Shaping a nanobody against a DUF1127 protein

A glutamate at the end of a helix, set between an arginine and a glycine, marks the site studied here on a DUF1127 domain-containing protein from Methylocystaceae. Every structure and outcome below comes from computation, and no binding has been measured.

Target: MLCTTRTPRRRVRQVSTLDAMTESLRGLRARQDCVTEDDLKREGFTSAELAAHGEEARARVRRLEHAQAH

Starting nanobody: QVQLVESGGGLVQAGGSLRLSCAASGFTSDFRVVHWYRQAPGKEREWVAAIRWAVDSTHYADSVKGRFTISRDNAKNTVYLQMNSLKPEDTAVYYCNVREYYATGSVGDYWGQGTQVTVSS

Here is the predicted structure of the unmutated complex.
Amino acid sequence: MLCTTRTPRRRVRQVSTLDAMTESLRGLRARQDCVTEDDLKREGFTSAELAAHGEEARARVRRLEHAQAH
Amino acid sequence: QVQLVESGGGLVQAGGSLRLSCAASGFTSDFRVVHWYRQAPGKEREWVAAIRWAVDSTHYADSVKGRFTISRDNAKNTVYLQMNSLKPEDTAVYYCNVREYYATGSVGDYWGQGTQVTVSS
């Protein structure tokens, strides 16, 4: 199987839900220690989107915060 | 250029209703969330409600659930806040806020000028 992870060619007006959720979570984490699912719902993410992407978004933020700490 | 214009504020008796509008134009992303916030004199700005632009996803603060309804009209690029059963405690300047997510990984955060809502007892 070819490499299954691809960065889509950038289009100024398209945003993936996972990228948006990751960035929203980063912003919330900068302002508070605990970010709940309700906090992300207030940012506009649906329950289905949180179920599909929430764990990966949180994992991405943890990796970014770890890299910044070093 | 992004433009946000709030309207619909005013003076109303307790138990009355008002509908606020936020006309929003100039956005370039389909991934955006519209919020209403409010701020009473001497208090911190308080989140009230949120609606996702392209998806029917709405959320409310506990203090307004069952009384306020957020909605949108895509053809008019306008978000509404229907406020029913108003109380003196709802007196505040109400702000429209739009958070727009870009494919570059950046976020736009835009605020309107505010509209005054005054609820008399």
């Amino acid at each position: 199987m070819l490499c299954t992870t691809r960065t889509p060619r950038r289009r100024v007006r398209q945003v993936s839900t996972l990228d948006a959720m990751t960035e929203s979570l980063r912003g919330l984490r900068a302002r508070q220690d605990c970010v709940t699912e309700d906090d992300l719902k207030r940012e506009g993410f649906t329950s289905a989107e949180l179920a599909a992407h929430g764990e990966e978004a949180r994992a991405r933020v943890r990796r970014l915060e770890h890299a910044q700490a070093h | 250029q992004v433009q946000l214009v709030e309207s619909g504020g005013g003076l109303v008796q307790a138990g009355g209703s008002l509908r606020l509008s936020c006309a929003a134009s100039g956005f370039t992303s389909d991934f955006r969330v519209v919020h209403w916030y409010r701020q009473a004199p001497g208090k911190e700005r308080e989140w009230v409600a949120a609606i996702r632009w392209a998806v029917d996803s709405t959320h409310y603060a506990d203090s307004v659930k069952g009384r306020f309804t957020i909605s949108r009209d895509n053809a008019k690029n306008t978000v509404y806040l229907q406020m029913n059963s108003l109380k003196p405690e709802d007196t505040a300047v109400y702000y429209c806020n739009v958070r727009e997510y870009y494919a570059t990984g950046s976020v736009g955060d835009y605020w309107g000028q505010g509209t005054q809502v005054t609820v008399s007892s």

Numbering is sequential along each chain. The glutamate is the target's E43, which initially meets the binder's V33, R99 and Y101. Each candidate carries replacements in the parent, the best nanobody so far.

1. A50E is predicted to destabilize the complex severely. The binder's A50, in CDR2, only grazes the target's R42. Glutamate might seem a good partner for that arginine, but the candidate has no reliable pose. A charge may be hard to accommodate here, close to the target's E43. The parent stays.

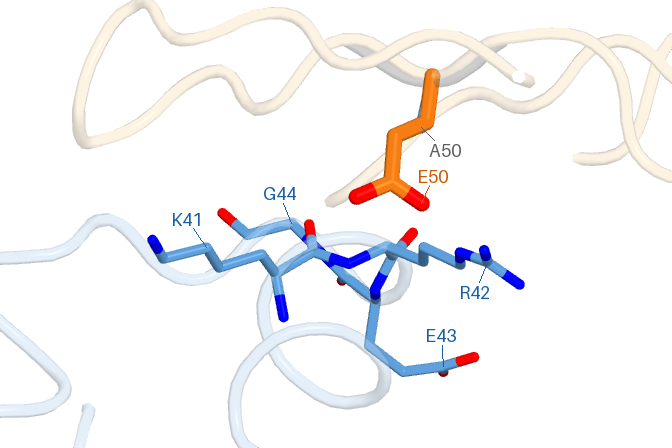
A50E is overlaid on the parent's pose beside target K41, R42, E43 and G44, with the old side chain gray, the new one orange and the target's residues blue. Throughout, dashed lines are the polar contacts of just the one model drawn; the text goes by what most predictions agree on, which may be fewer bonds.

2. With D30N/F31W/S57A, predicted affinity rises. In CDR1, D30 has no lasting contact, whereas N30 hydrogen-bonds to the backbone of the target's R13 and V15 and rests against Q14. W31 sets a larger ring against the same target residues as F31: V15, T17, A20 and F45. Position 57 in CDR2 remains peripheral. The CDR1 changes plausibly help, though none is tested alone. This candidate becomes the parent.

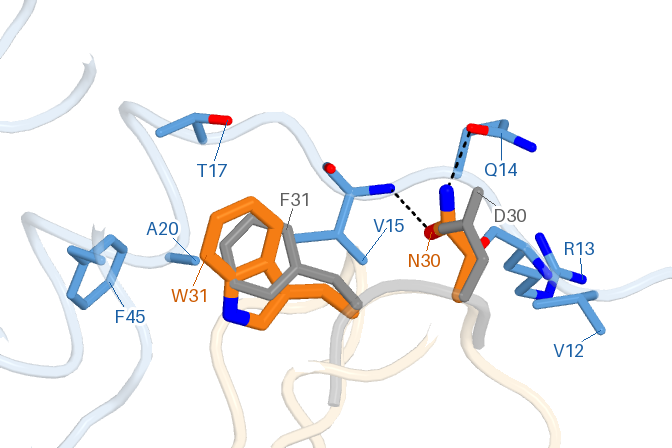
F31W and D30N are shown with target R13, Q14, V15, T17, A20 and F45.

3. T28E/V33S/Y101S is expected to hurt greatly, and no dependable pose emerges. In the parent, T28 pairs its backbone with the target's R13, V33 lies against E43 and G44, and CDR3's Y101 covers A20, E23 and S24 while hydrogen-bonding to S24 and E43. Serine offers little of that surface, but the blame cannot be divided. The parent is kept.

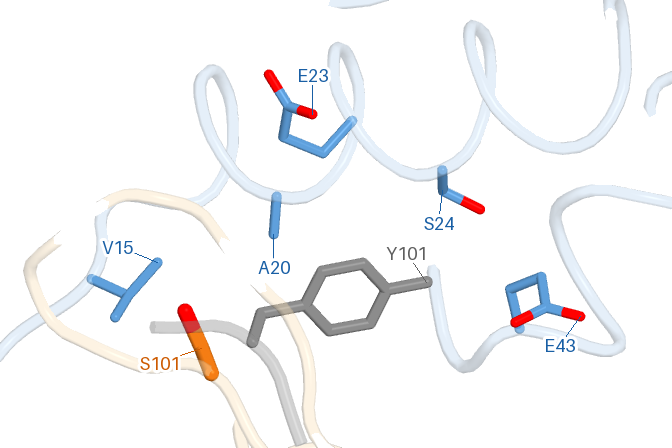
Y101S is overlaid on the parent's pose near target A20, E23, S24 and E43.

4. R99N leaves predicted affinity about the same. The CDR3 arginine forms a salt bridge with the target's E43, and asparagine substitutes a hydrogen bond. A neutral donor apparently serves as well as a positive charge. With no clear gain, R99 stays.

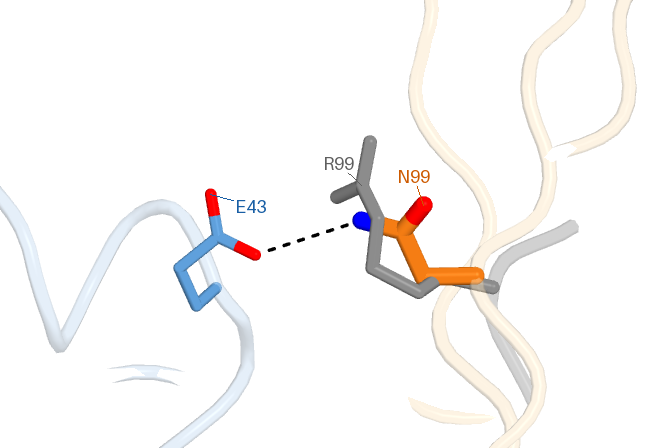
R99N is shown with target E43.

5. A57E/H59I/G105F is predicted to impair binding. In CDR2, H59 hydrogen-bonds to the target's D38 and lies against K41 and R42, while isoleucine keeps only the K41 contact. E57 comes to rest on the target's T46, and CDR3's F105 merely brushes D19 and E23. These additions may not repay the losses at position 59. The parent is unchanged.

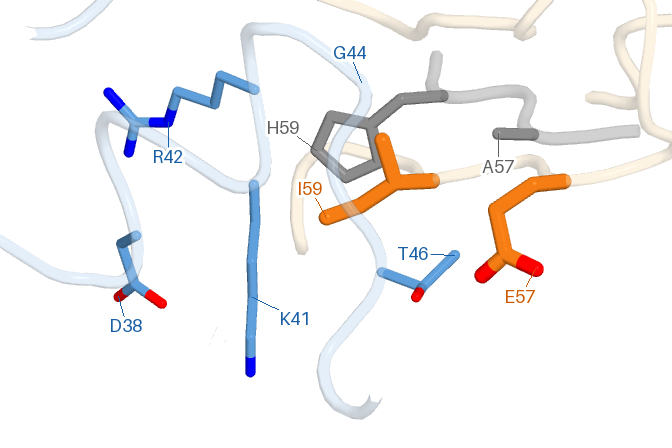
H59I and A57E are shown with target D38, K41, R42, G44 and T46.

6. For T28V/R99P/Y101H, predicted affinity falls sharply, and the pose is uncertain. Proline cannot donate a hydrogen bond to the target's E43 and may distort CDR3. Histidine offers the target's A20, E23 and S24 less surface than tyrosine does. Either could matter, as could valine at position 28, whose backbone meets the target's R13 in the parent. The candidate is dropped.

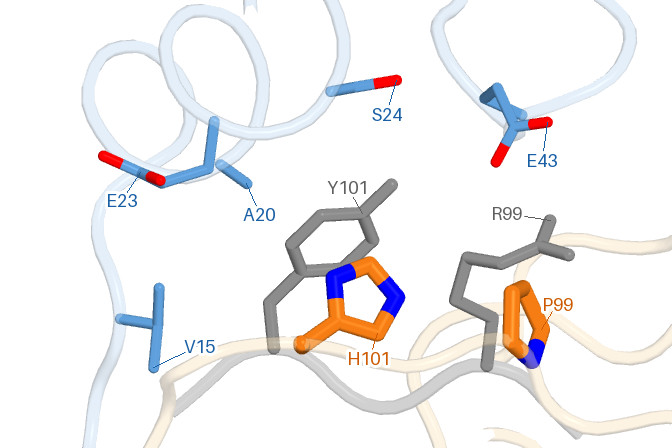
Y101H and R99P are overlaid on the parent's pose near target A20, E23, S24 and E43.

7. A50V is predicted to stabilize the complex. Where alanine hardly reaches the target's R42, valine fits against both R42 and G44. The binder's V33 loosens its contact with target E43 and G44, while W31 gains a hydrogen bond to T17. Taken with A50E, this suggests a small space suited to a compact, nonpolar side chain. V50 is carried forward.

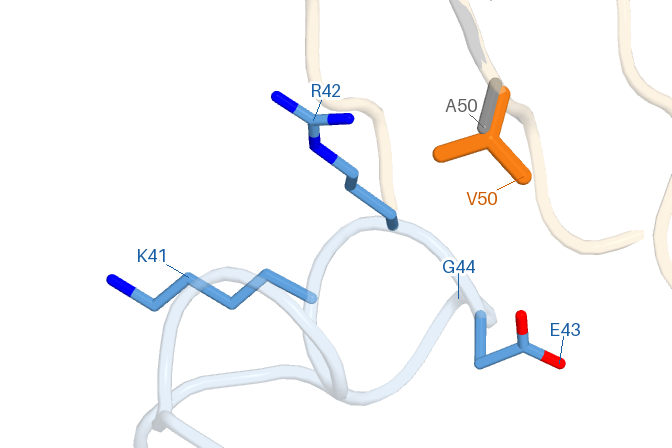
A50V is shown with target K41, R42, E43 and G44.

8. A57V makes little difference to predicted binding. Valine makes firmer contact than alanine with the target's T46, but the binder's H59 trades its contacts with D38 and R42 for a hydrogen bond to the F45 backbone. Gains and losses may cancel, and A57 is retained.

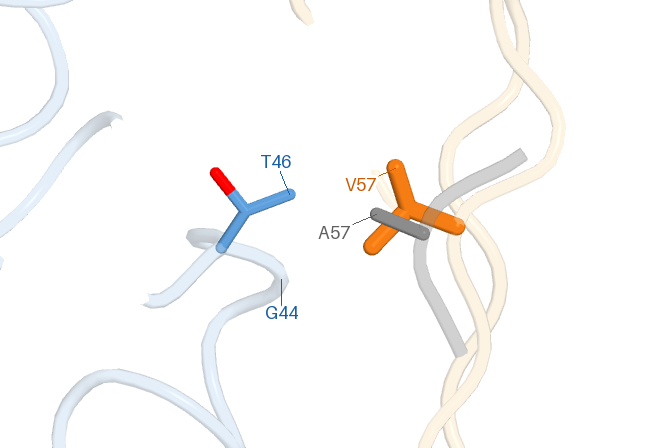
A57V is shown with target G44 and T46.

9. Y102E is expected to hurt. Both tyrosine and glutamate at this CDR3 position only skim the target's V15, so direct contacts do not explain the result. Small losses appear elsewhere, between binder W31 and target T17, V50 and G44, and A103 and R13. The ring may help support the binding loops, and the parent keeps it.

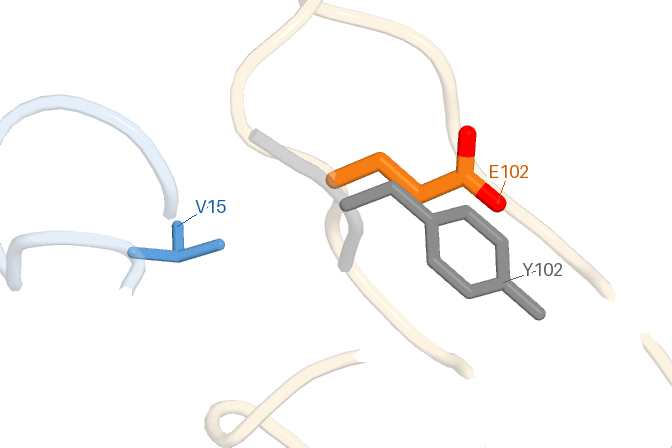
Y102E is shown with target V15.

10. R52N is predicted to impair binding severely. The CDR2 arginine lies against the target's G44, hydrogen-bonds to its backbone and forms a salt bridge with E49. Asparagine keeps the hydrogen bond but loses the packing and the bridge, and W31's bond to the target's T17 also goes. In contrast to position 99, length and charge seem important here. R52 stays.

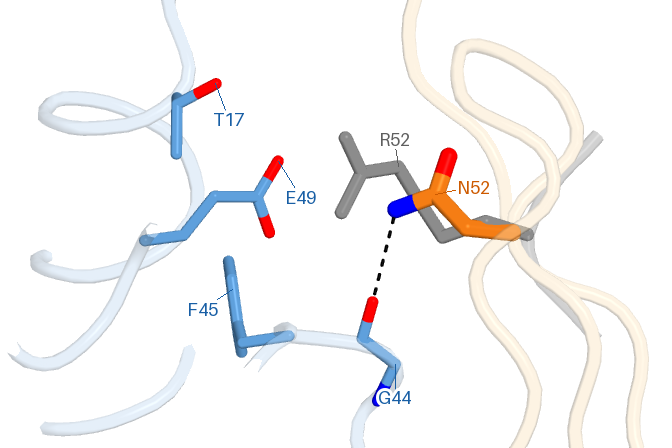
R52N is shown with target T17, G44, F45 and E49.

11. With V50W/R52Y/Y101S, predicted affinity falls steeply, and the candidate cannot be placed reliably. Tryptophan may crowd the target's R42 and G44, tyrosine cannot form the salt bridge to E49, and serine removes the ring that covers A20, E23 and S24. Their separate costs are unknown, and the parent stands.

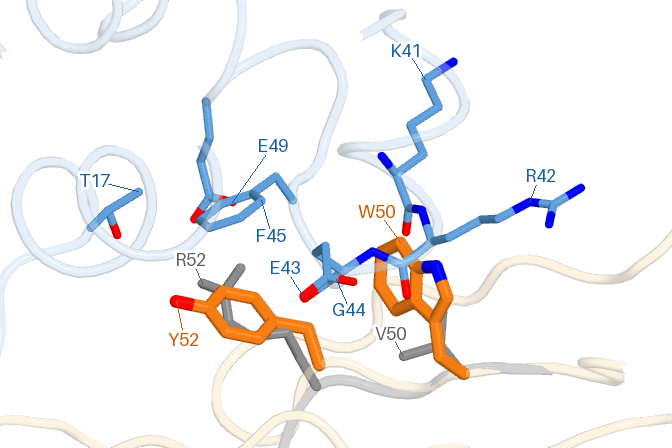
R52Y and V50W are overlaid on the parent's pose near target R42, E43, G44 and E49.

12. V33K/H59N/R99E is predicted to destabilize the complex greatly, leaving no trustworthy pose. E99 would face the target's E43 with a like charge, K33 would put a long, charged chain near E43 and G44, and N59 lacks the ring that lies on K41 and R42. Repulsion is one plausible cause among several. None is adopted.

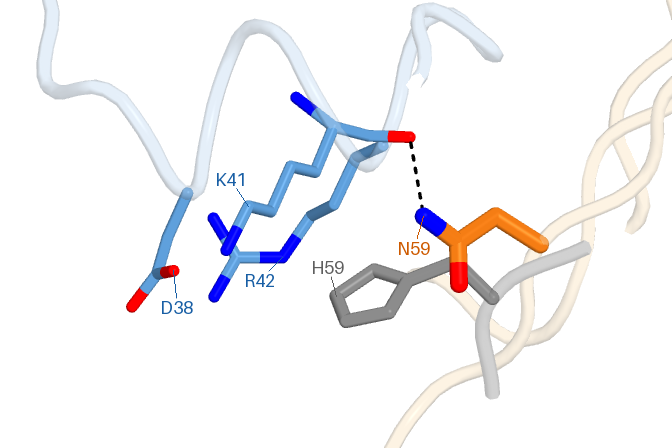
H59N is shown with target D38, K41 and R42.

13. H59Y/G105Y/S106D is predicted to improve binding. Y59 preserves histidine's contacts with the target's D38, K41 and R42 and adds packing against D38. In CDR3, G105 scarcely meets the target, whereas Y105 bonds to E23 through its backbone, rests on R26 and hydrogen-bonds to Q68. D106 only grazes the target's E23. Tyrosine's broad ring and polar tip plausibly suit both charged surfaces, but the credit belongs to the set, which forms the new parent.

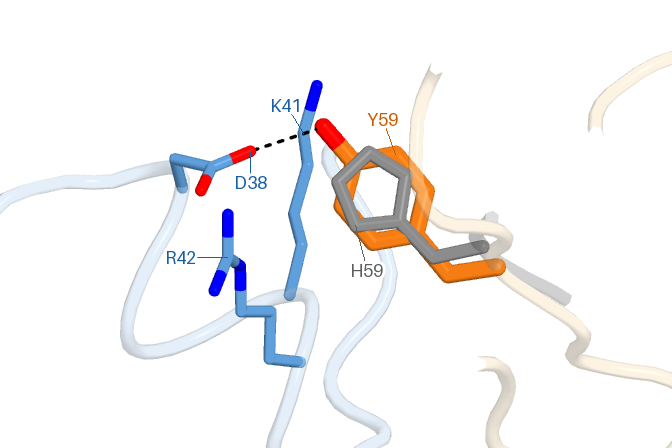
H59Y is shown with target D38, K41 and R42.

14. H35G lowers predicted affinity. The CDR1 histidine hydrogen-bonds to the backbone of the target's R42, while glycine makes no lasting contact. Backbone carbonyls at the end of a helix lack their usual partners, which may explain why a donor is useful here. H35 is kept.

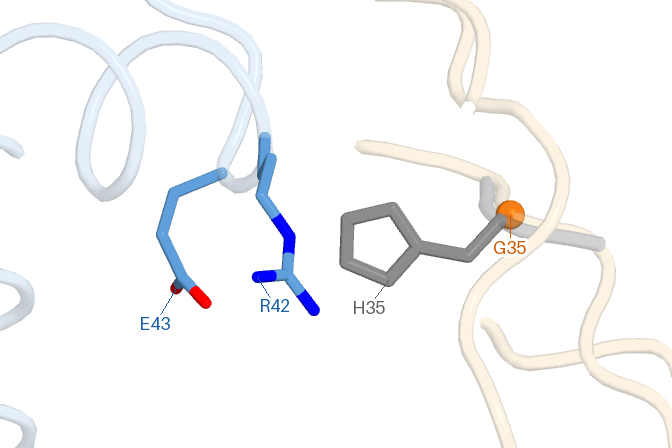
H35G is shown with target R42 and E43.

15. N30I is expected to hurt. Asparagine engages the target's R13, Q14 and V15, but isoleucine loses all steady contact, and the backbone bond from binder T28 to R13 disappears too. This exposed loop seems to favor a polar partner for its backbone over a branched hydrocarbon. N30 remains.

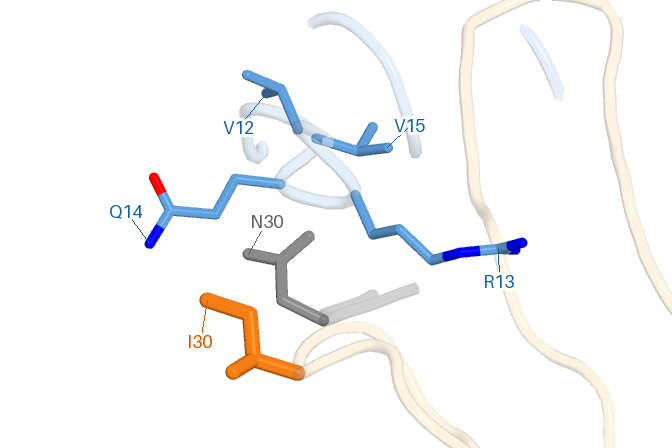
N30I is shown with target V12, R13, Q14 and V15.

16. V33A/V50M/Y105V is predicted to impair binding markedly. M50 still touches the target's G44 but loses R42. V105 rests on the target's E23, giving up tyrosine's hydrogen bonds and its contact with R26. Position 33 has little contact before or after. The losses at 50 and 105 are likely contributors, though neither is isolated. The parent is retained.

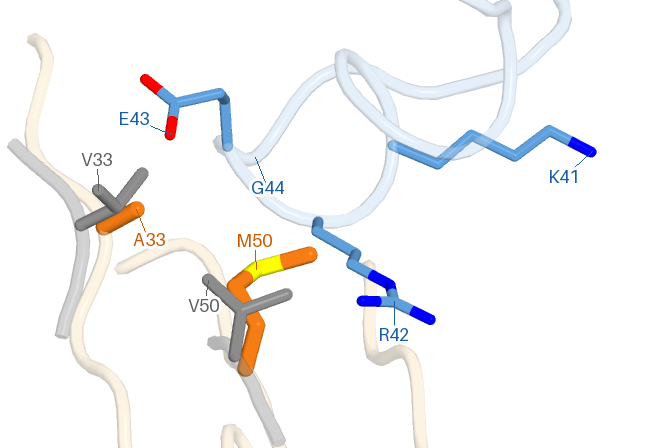
V50M and V33A are shown with target K41, R42, E43 and G44.

17. R32Q is expected to help. Neither residue at this CDR1 position contacts the target steadily, so any effect is probably indirect. Binder S29 gains contact with target R13, and W31 with S16, while hydrogen bonds from W31 to T17 and Y101 to E43 are lost. Removing a positive charge may ease the approach to the target's arginine-rich loop, but the contacts do not settle this. Q32 is carried forward.

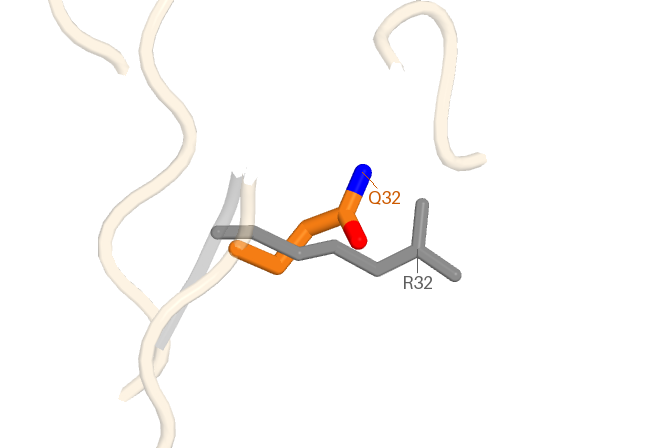
R32Q is shown with no target residue close enough to be drawn.

The best design overall is candidate 17, which carries D30N/F31W/R32Q/A50V/S57A/H59Y/G105Y/S106D. Its predicted binding is far better than that of the starting nanobody, and its interface is modelled with confidence.

Final nanobody: QVQLVESGGGLVQAGGSLRLSCAASGFTSNWQVVHWYRQAPGKEREWVAVIRWAVDATYYADSVKGRFTISRDNAKNTVYLQMNSLKPEDTAVYYCNVREYYATYDVGDYWGQGTQVTVSS

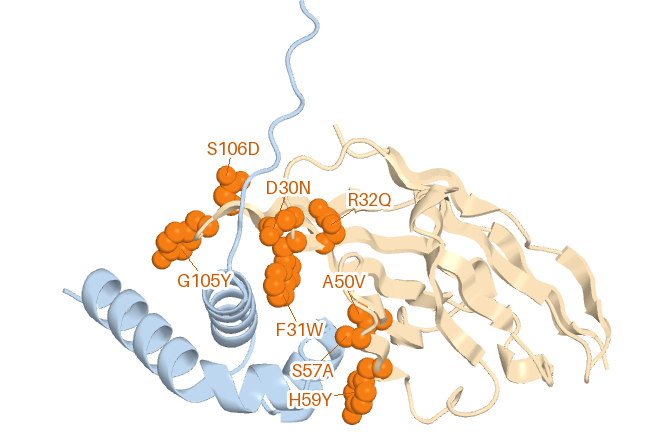
The final complex is shown with the target pale blue, the binder pale orange and side chains that differ from the start as orange spheres.

Around the target's R42, E43 and G44, the predictions favor a compact nonpolar residue at binder position 50, a hydrogen-bonding histidine at 35, and an arginine at 52 that reaches E49. Position 99 accepts arginine or asparagine opposite E43, and 57 accepts alanine or valine. Along the target's loop from R13 to V15, they favor asparagine at 30, with glutamine rather than arginine at 32.

Aromatic side chains carry much of the remaining modelled interface: W31 against target V15, T17, A20 and F45; Y59 against D38, K41 and R42; Y101 against A20, E23 and S24; and Y105 against E23 and R26. Their individual contributions are uncertain, because these positions change only in combination. The predictions argue most strongly against glutamate at 50 and asparagine at 52, and also against isoleucine at 30, glycine at 35 and glutamate at 102.